# Designing a minibinder for a Fusarium H-type lectin domain

The target is an H-type lectin domain-containing protein from Fusarium, possibly a single domain of it.

Target sequence: MEVNAKTYSQGHFEGTVWDTKHGSIGEVEAGKGVITRYADGRPTRFTFKTKFDRPPRLQITPLFIDPKSASKQFWIYHLAPSGDQAVDESGFYLKCYGETGLSIQSEYFATAIYTVGDD

The starting design is a helical minibinder of 94 residues: GLERQIKRLKRLLPIAKGISPLLKEAVEMLIAQAKAIERGEPQEEILNIARAMLKENEEKEKKLPPEERKKSRKLRREVERELKKVEREQRKAQ

Co-folded model of the target and the binder:
């Protein structure tokens, strides 16, 4: 399998997953944003530019590296408002928890592989 | 299922919103985890995060006027009981 880029720019990538036997079998998107712990508890929304056929698998990589924060526990997690889906075909919600006012730069990598043999 | 527990937790949301954003957020976490347990997809860390929120709320409530502190403590203890129930259901599903 290989990934063929559709779009590339600073901090954002879109591509297709390609298999020699089946052709295009999936889609990928990478991007970045800031996850903030809001005082009112609301989540941060990330919207995909790719139209995924299903909720993609997500990998979230925090880029917040502060030596003083290295000794402190924080979490990044999915929680949508009002019980909506935290991850769907159009985007996802993230929250973080830790010190008051916590703000985390992060990257995401979204991947969806569709049924093999369906083109 | 967890339908009755989710219903109880949802009744706590408007009460928690009027008392503490942390308690409201903890209740939302418990609802999400209960639904995830029903789907067979619980996230192990969700309950740890909710416990951390409850601990932060307990520290902040010490700074509240007595009447507000009493309301916050009563609700926090109720949320703690619900957290234990969700934890038990999670263990049963595993």
């Amino acid at each position: 399998m290989e990934v063929n880029a559709k779009t590339y720019s600073q901090g954002h990538f879109e591509g297709t997953v390609w298999d020699t036997k089946h052709g295009s079998i999936g889609e990928v998107e990478a991007g970045k944003g800031v996850i903030t712990r809001y005082a009112d508890g609301r989540p941060t929304r990330f919207t995909f530019k790719t139209k995924f056929d299903r909720p993609p698998r997500l990998q979230i990589t925090p880029l917040f590296i502060d030596p003083k924060s290295a000794s402190k526990q924080f979490w990044i997690y999915h929680l949508a408002p009002s019980g909506d889906q935290a991850v769907d075909e159009s985007g996802f919600y993230l929250k973080c928890y830790g010190e008051t006012g916590l703000s985390i730069q992060s990257e995401y990598f979204a991947t969806a592989i569709y049924t093999v043999g369906d083109d | 299922g967890l339908e009755r527990q989710i219903k109880r937790l949802k009744r706590l949301l408007p009460i928690a919103k009027g008392i503490s954003p942390l308690l409201k957020e903890a209740v939302e976490m418990l609802i999400a985890q209960a639904k995830a347990i029903e789907r067979g997809e619980p996230q192990e860390e969700i309950l740890n995060i909710a416990r951390a929120m409850l601990k932060e709320n307990e520290e902040k409530e010490k700074k509240l006027p007595p009447e507000e502190r009493k309301k916050s403590r009563k609700l926090r203890r109720e949320v703690e009981r619900e957290l234990k129930k969700v934890e038990r259901e999670q263990r049963k599903a595993q």

The site on the target includes the strand residues Trp75, Tyr77, Lys95 and Tyr97, with Arg37 and Leu79 in neighbouring loops. All structures and outcomes here are computed predictions, not measurements. Each candidate makes one substitution in the parent, the best binder design so far, and is compared with it.

## Helix 2 beside the target loop

Problem: Binder Pro21 grazes target Ala39. What does Pro21Phe do?

Solution: It brings a large predicted loss, with no reliable binding arrangement. Proline's rigid ring may shape the start of helix 2 as phenylalanine cannot.

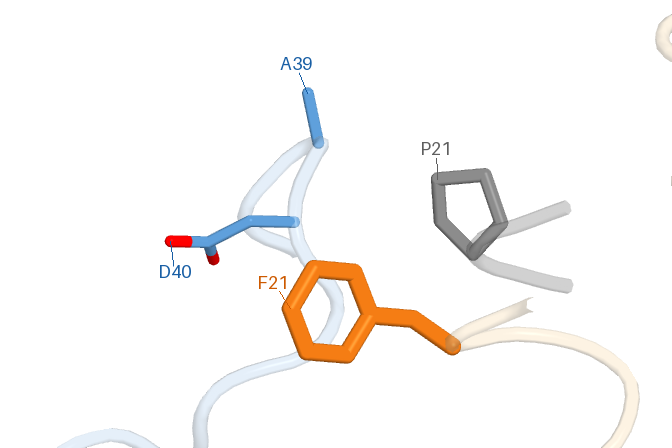
Pro21Phe near target Ala39 and Asp40, with the old side chain gray, the new one orange and target residues blue. Dashes in these pictures mark polar contacts in a single prediction; the discussion ignores those that don't recur across predictions.

Problem: Binder Leu22 lightly touches target Arg37 and Tyr97. How does Leu22Gln fare?

Solution: The modelled interaction gets much weaker, and the binder's placement becomes uncertain. Leucine may supply hydrophobic support within the binder that a polar amide lacks.

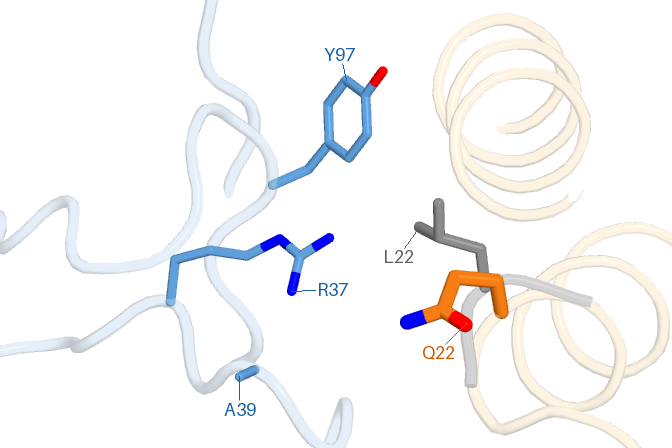
Leu22Gln with target Arg37, Ala39 and Tyr97.

## Helix 3 and the aromatic patch

Problem: Binder Ile46 rests against target Tyr77. What follows from Ile46Tyr?

Solution: This is predicted to strengthen binding, and the candidate becomes the parent. Tyr46 makes no consistent target contact here, but binder Glu25 now meets target Gly41, while binder Glu28 touches target Leu79 and forms a salt bridge with Lys95. The benefit may therefore be indirect, through the seating of helix 2.

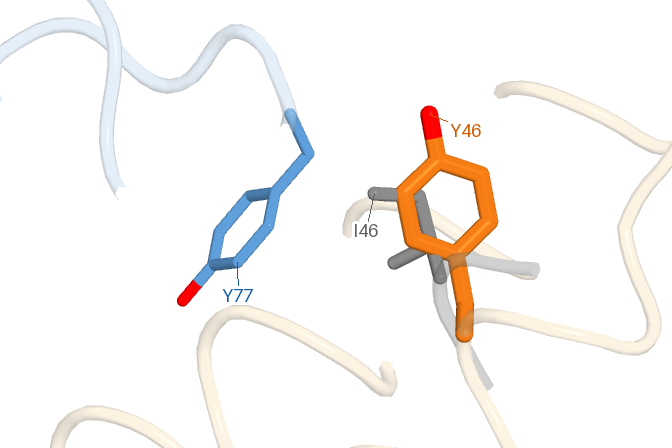
Ile46Tyr beside target Tyr77.

Problem: Binder Ile49 nestles among target Trp75, Tyr77 and Tyr97. What about Ile49Thr?

Solution: It is predicted to destabilize the complex greatly, leaving no dependable fit. Smaller, polar threonine probably fills this aromatic hollow poorly.

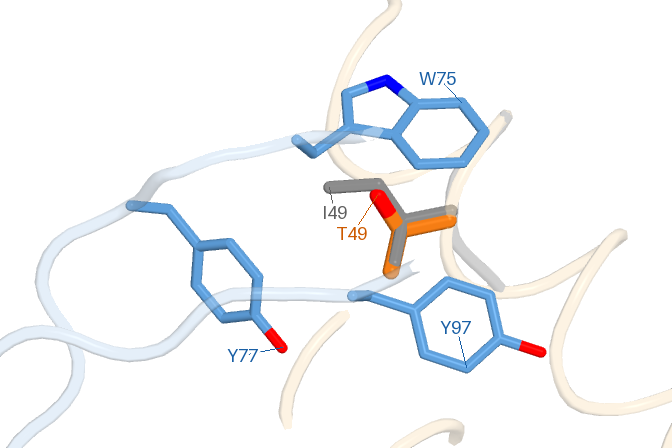
Ile49Thr laid onto the parent's pose, with target Trp75, Tyr77 and Tyr97.

Problem: Binder Ala52 contacts target Trp75 and Tyr97, and its backbone hydrogen-bonds to Tyr97. What does Ala52Gly change?

Solution: The predicted loss is large, and no clear binding mode emerges. Glycine removes a methyl group that sat against the rings and probably loosens the helix too.

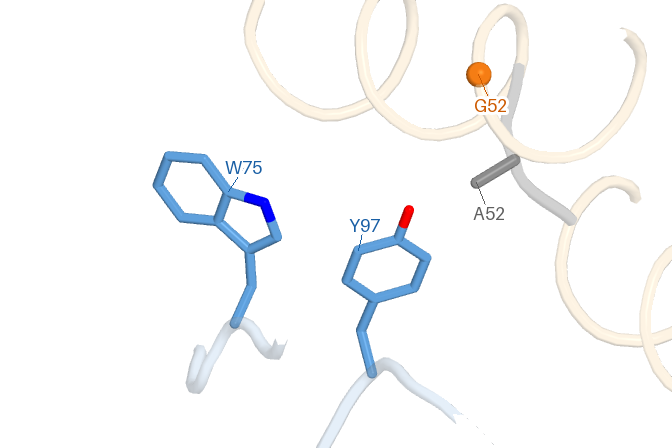
Ala52Gly with target Trp75 and Tyr97.

Problem: Binder Met53 lies against target Tyr97. How does Met53Leu compare?

Solution: It is predicted to weaken binding sharply, and the binder cannot be placed reliably. Although also hydrophobic, branched leucine may not fit where slender, flexible methionine does.

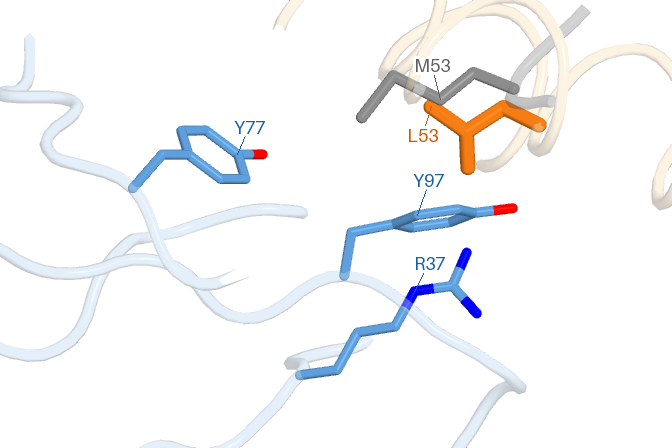
Met53Leu with target Arg37, Tyr77 and Tyr97.

Problem: At that same contact with target Tyr97, what does Met53Phe do?

Solution: Another large predicted loss results, with no trustworthy arrangement. A rigid ring may be too broad for the space, suggesting that shape matters beyond hydrophobicity.

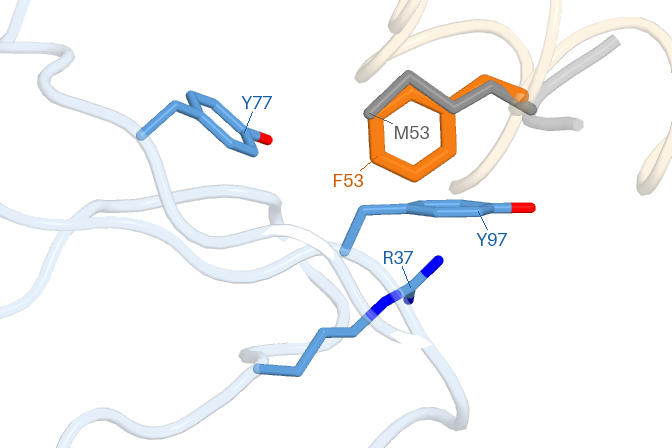
Met53Phe with target Arg37, Tyr77 and Tyr97.

## Polar positions near target Trp75 and Lys95

Problem: Binder Asn48, on helix 3, just brushes target Trp75. What happens with Asn48Glu?

Solution: It yields a predicted gain and joins Tyr46 in the parent. Contact with Trp75 stays marginal, while binder Glu28 leaves target Leu79 and binder Glu45 loses its hydrogen bond to Trp75. These contacts do not explain the gain; glutamate's charge or its greater preference for helices might.

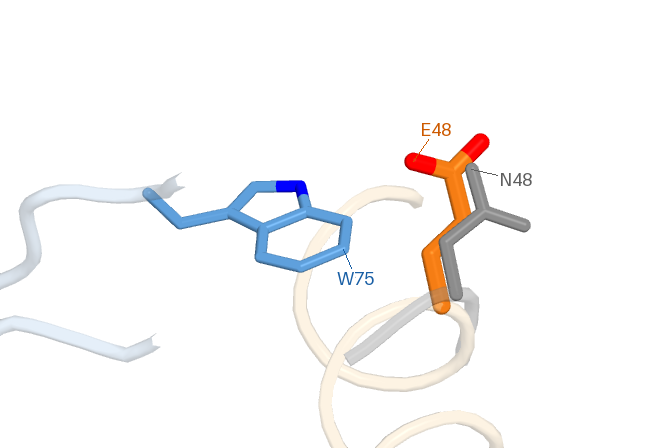
Asn48Glu beside target Trp75.

Problem: Binder Glu25, on helix 2, touches target Gly41 and forms a salt bridge with Lys95. How does Glu25Gln fare?

Solution: The modelled interaction gets far weaker, and its geometry is uncertain. Glutamine has a similar shape but is neutral, which points to the importance of the charge.

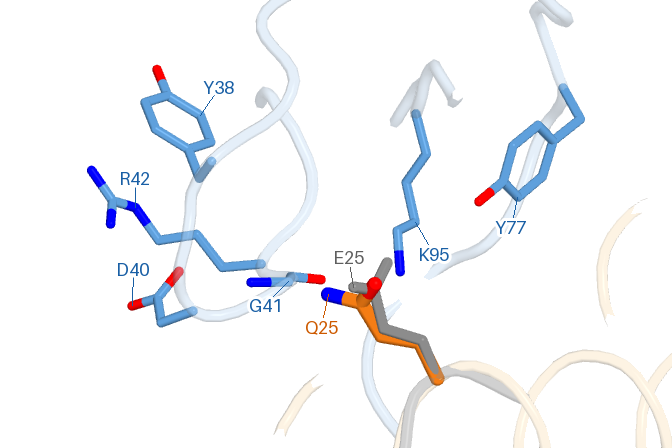
Glu25Gln laid onto the parent's pose, near target Gly41, Tyr77 and Lys95.

Problem: Binder Glu48 skims target Trp75. What does Glu48Val bring?

Solution: It is predicted to diminish binding. Valine settles against Trp75 and binder Glu28 regains target Leu79, but binder Glu45 and Ala52 lose their packing with Trp75. The new contact may come at its neighbours' expense.

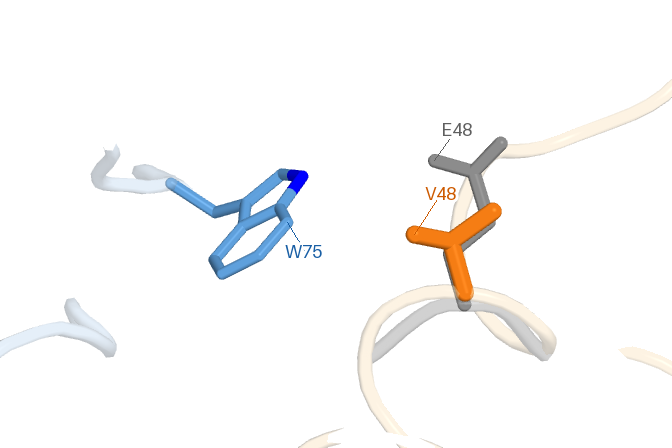
Glu48Val beside target Trp75.

Problem: From the same glancing contact with target Trp75, what follows from Glu48Arg?

Solution: The result is a predicted loss. Arginine also only skims the ring, binder Glu45 trades packing against it for a hydrogen bond, and binder Glu28 regains target Leu79. Since glutamate outranks asparagine, valine and arginine, negative charge may help here, although no salt bridge appears.

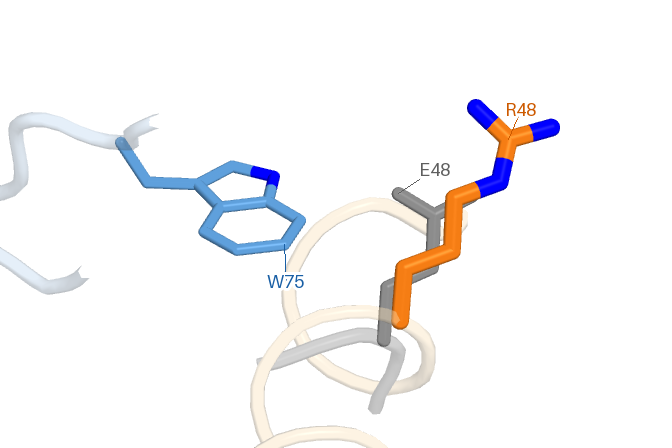
Glu48Arg beside target Trp75.

## Both helices against the target tyrosines

Problem: Binder Ala52 sits against target Trp75 and Tyr97, with a backbone hydrogen bond to the latter. What about Ala52Val?

Solution: It is predicted to destabilize the complex severely. Valine keeps Trp75 but loses Tyr97, and the binder shifts. Its Glu25 moves from target Gly41 toward Arg37 and Tyr97, its Glu28 loses target Lys95, and its Met29 leaves target Tyr77. With the glycine result, this suggests a space sized for a methyl group.

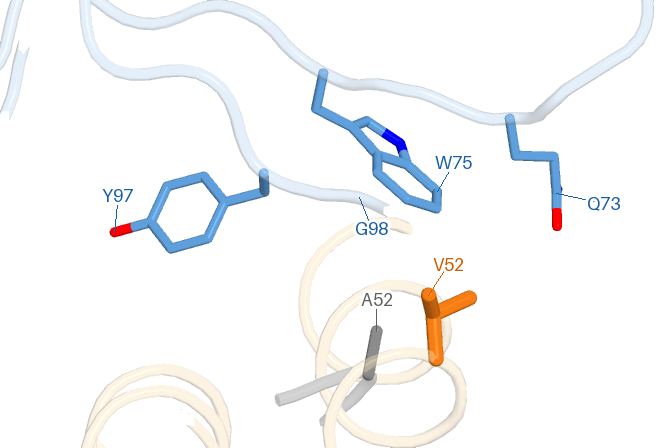
Ala52Val with target Gln73, Trp75, Tyr97 and Gly98.

Problem: Binder Met29, on helix 2, leans on target Tyr77. How does Met29Trp compare?

Solution: It carries a large predicted loss, with no credible placement. The bulky indole probably crowds the gap between helix and target.

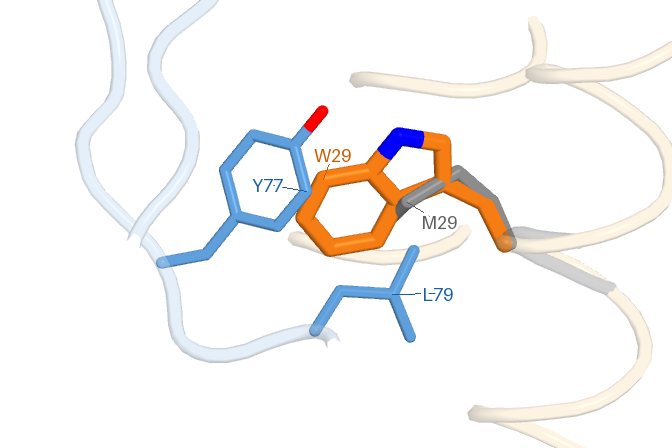
Met29Trp laid onto the parent's pose, with target Tyr77 and Leu79.

Problem: Binder Ile49 touches target Trp75, Tyr77 and Tyr97. What does Ile49Tyr do?

Solution: It is predicted to weaken binding greatly, and the arrangement becomes unreliable. Tyrosine is probably too large where threonine is too small, and both bring a hydroxyl into a hydrophobic spot.

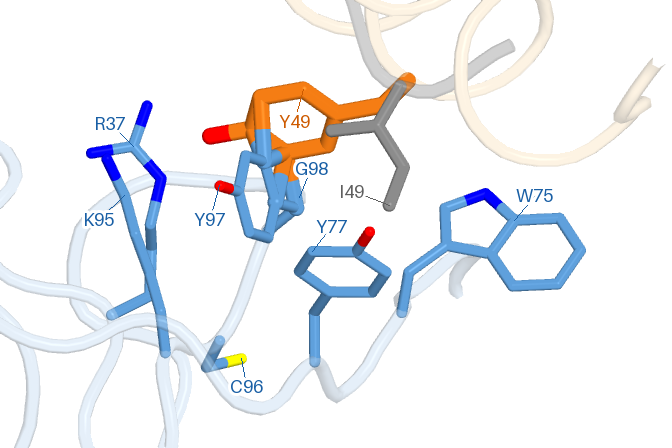
Ile49Tyr among target Trp75, Tyr77 and Tyr97.

Problem: Binder Glu56, on helix 3, forms a salt bridge with target Arg37 and a hydrogen bond with Tyr97. What comes of Glu56Phe?

Solution: The modelled interaction gets much weaker. The binder adopts a different pose, with Phe56 against target Pro62, Phe64 and Phe74. Phenylalanine can make neither polar contact, so it probably removes an anchor that orients the helix.

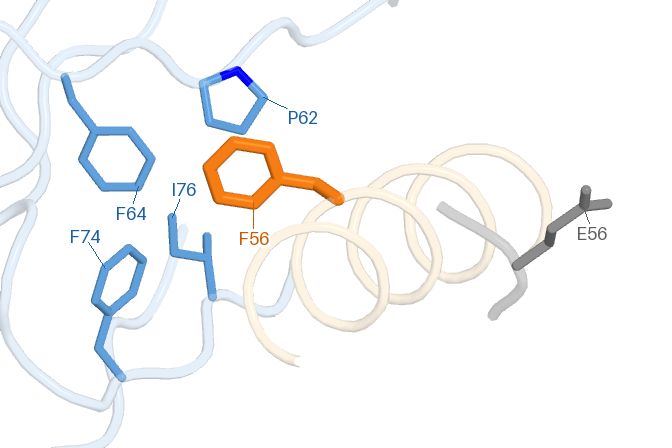
Glu56Phe with the parent laid onto the new pose, near target Pro62, Phe64, Phe74 and Ile76.

## Around target Tyr77, Leu79 and Lys95

Problem: Binder Glu25 meets target Gly41 and pairs with Lys95. How does Glu25Arg fare?

Solution: A large predicted loss follows, without a well-defined complex. Arginine probably repels the lysine, consistent with the need for negative charge that glutamine suggests.

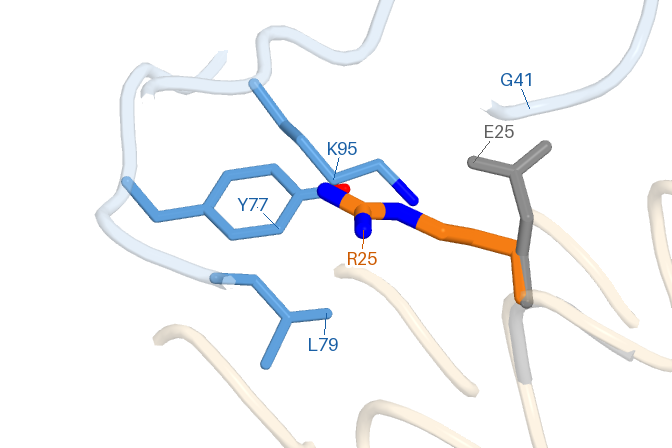
Glu25Arg laid onto the parent's pose, with target Gly41, Tyr77, Leu79 and Lys95.

Problem: Binder Glu28, one helical turn along, also forms a salt bridge with target Lys95. What does Glu28Ala change?

Solution: It is predicted to diminish binding steeply, leaving the binder's position in doubt. Alanine lacks both glutamate's charge and its reach, and either could matter.

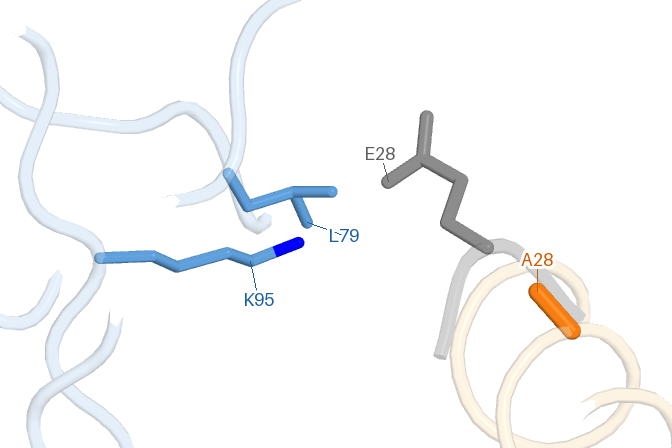
Glu28Ala with target Leu79 and Lys95.

Problem: Binder Met29 rests on target Tyr77. What happens with Met29Leu?

Solution: It is predicted to boost binding and is carried forward with Tyr46 and Glu48. Leucine touches both target Tyr77 and Leu79. Binder Leu13 reaches target Ser82, binder Glu28 exchanges its salt bridge for contact with target Leu79 and Pro81, and binder Glu45 leaves target Trp75. Unlike tryptophan, compact leucine may let the binder settle closer to this target loop.

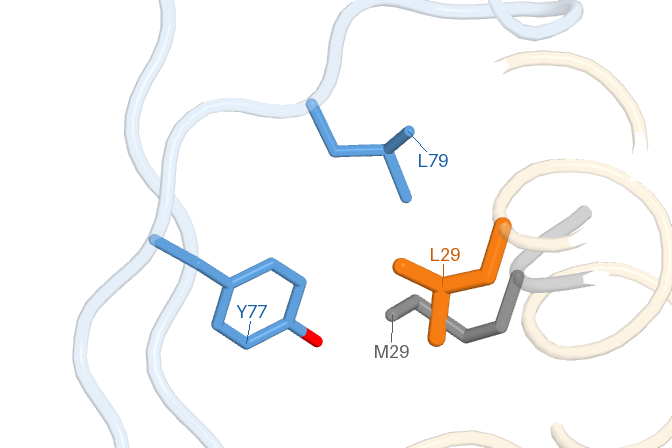
Met29Leu with target Tyr77 and Leu79.

Problem: Binder Met53 presses against target Tyr97. What does Met53Tyr do?

Solution: The predicted loss is large, so the parent stands. Tyrosine keeps that contact and adds a hydrogen bond to target Tyr77, but binder Leu13 and Glu28 lose their hold on the target loop. As with phenylalanine, the ring may disturb the fit, here outweighing a new hydrogen bond.

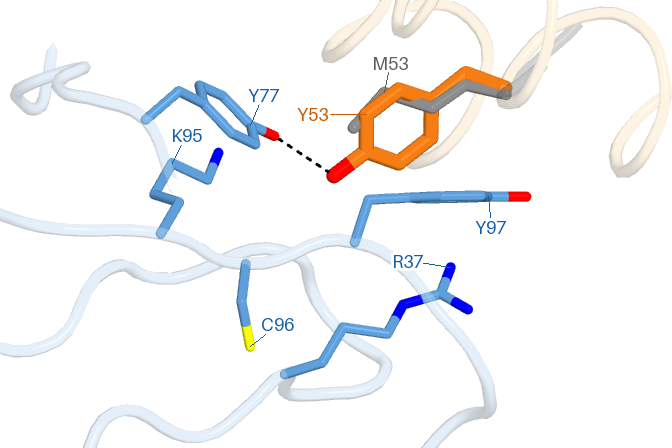
Met53Tyr with target Arg37, Tyr77, Lys95 and Tyr97.

## The whole interface

The best design combines Met29Leu, Ile46Tyr and Asn48Glu, for a large predicted gain over the start.

Final sequence: GLERQIKRLKRLLPIAKGISPLLKEAVELLIAQAKAIERGEPQEEYLEIARAMLKENEEKEKKLPPEERKKSRKLRREVERELKKVEREQRKAQ

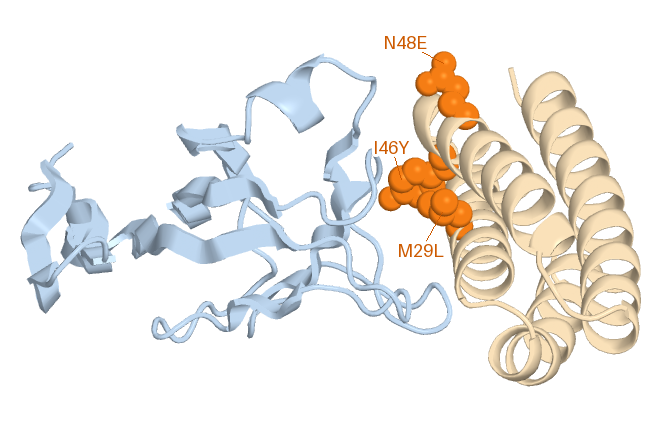
The final complex, with the target pale blue, the binder pale orange and the side chains from Met29Leu, Ile46Tyr and Asn48Glu as orange spheres.

This interface is predicted with confidence and shows contacts not evident when the substitutions first enter. Binder Tyr46 lies against target Tyr77 and hydrogen-bonds to the His78 backbone, while binder Glu48 rests on target Trp75. Along the target loop, binder Glu28 hydrogen-bonds to the backbone of target Ser82, binder Ile31 touches target Gly83, and binder Lys35 pairs with target Asp84.

What, then, does this target want? The predictions favor closely sized hydrophobic side chains against its aromatic patch: isoleucine at binder position 49, alanine at 52, flexible methionine at 53 and leucine at 29. Around these, they favor glutamate at 25 for target Lys95, at 56 for target Arg37 and Tyr97, at 28 for the target loop and at 48 beside target Trp75. Tyrosine suits binder position 46, and binder Pro21 and Leu22 are worth keeping despite their modest contacts.

The predictions disfavor aromatic rings at binder positions 21, 29, 49, 53 and 56, a polar side chain at 22 or 49, leucine at 53, and either shrinking or enlarging Ala52. They also disfavor giving up any of those four glutamates.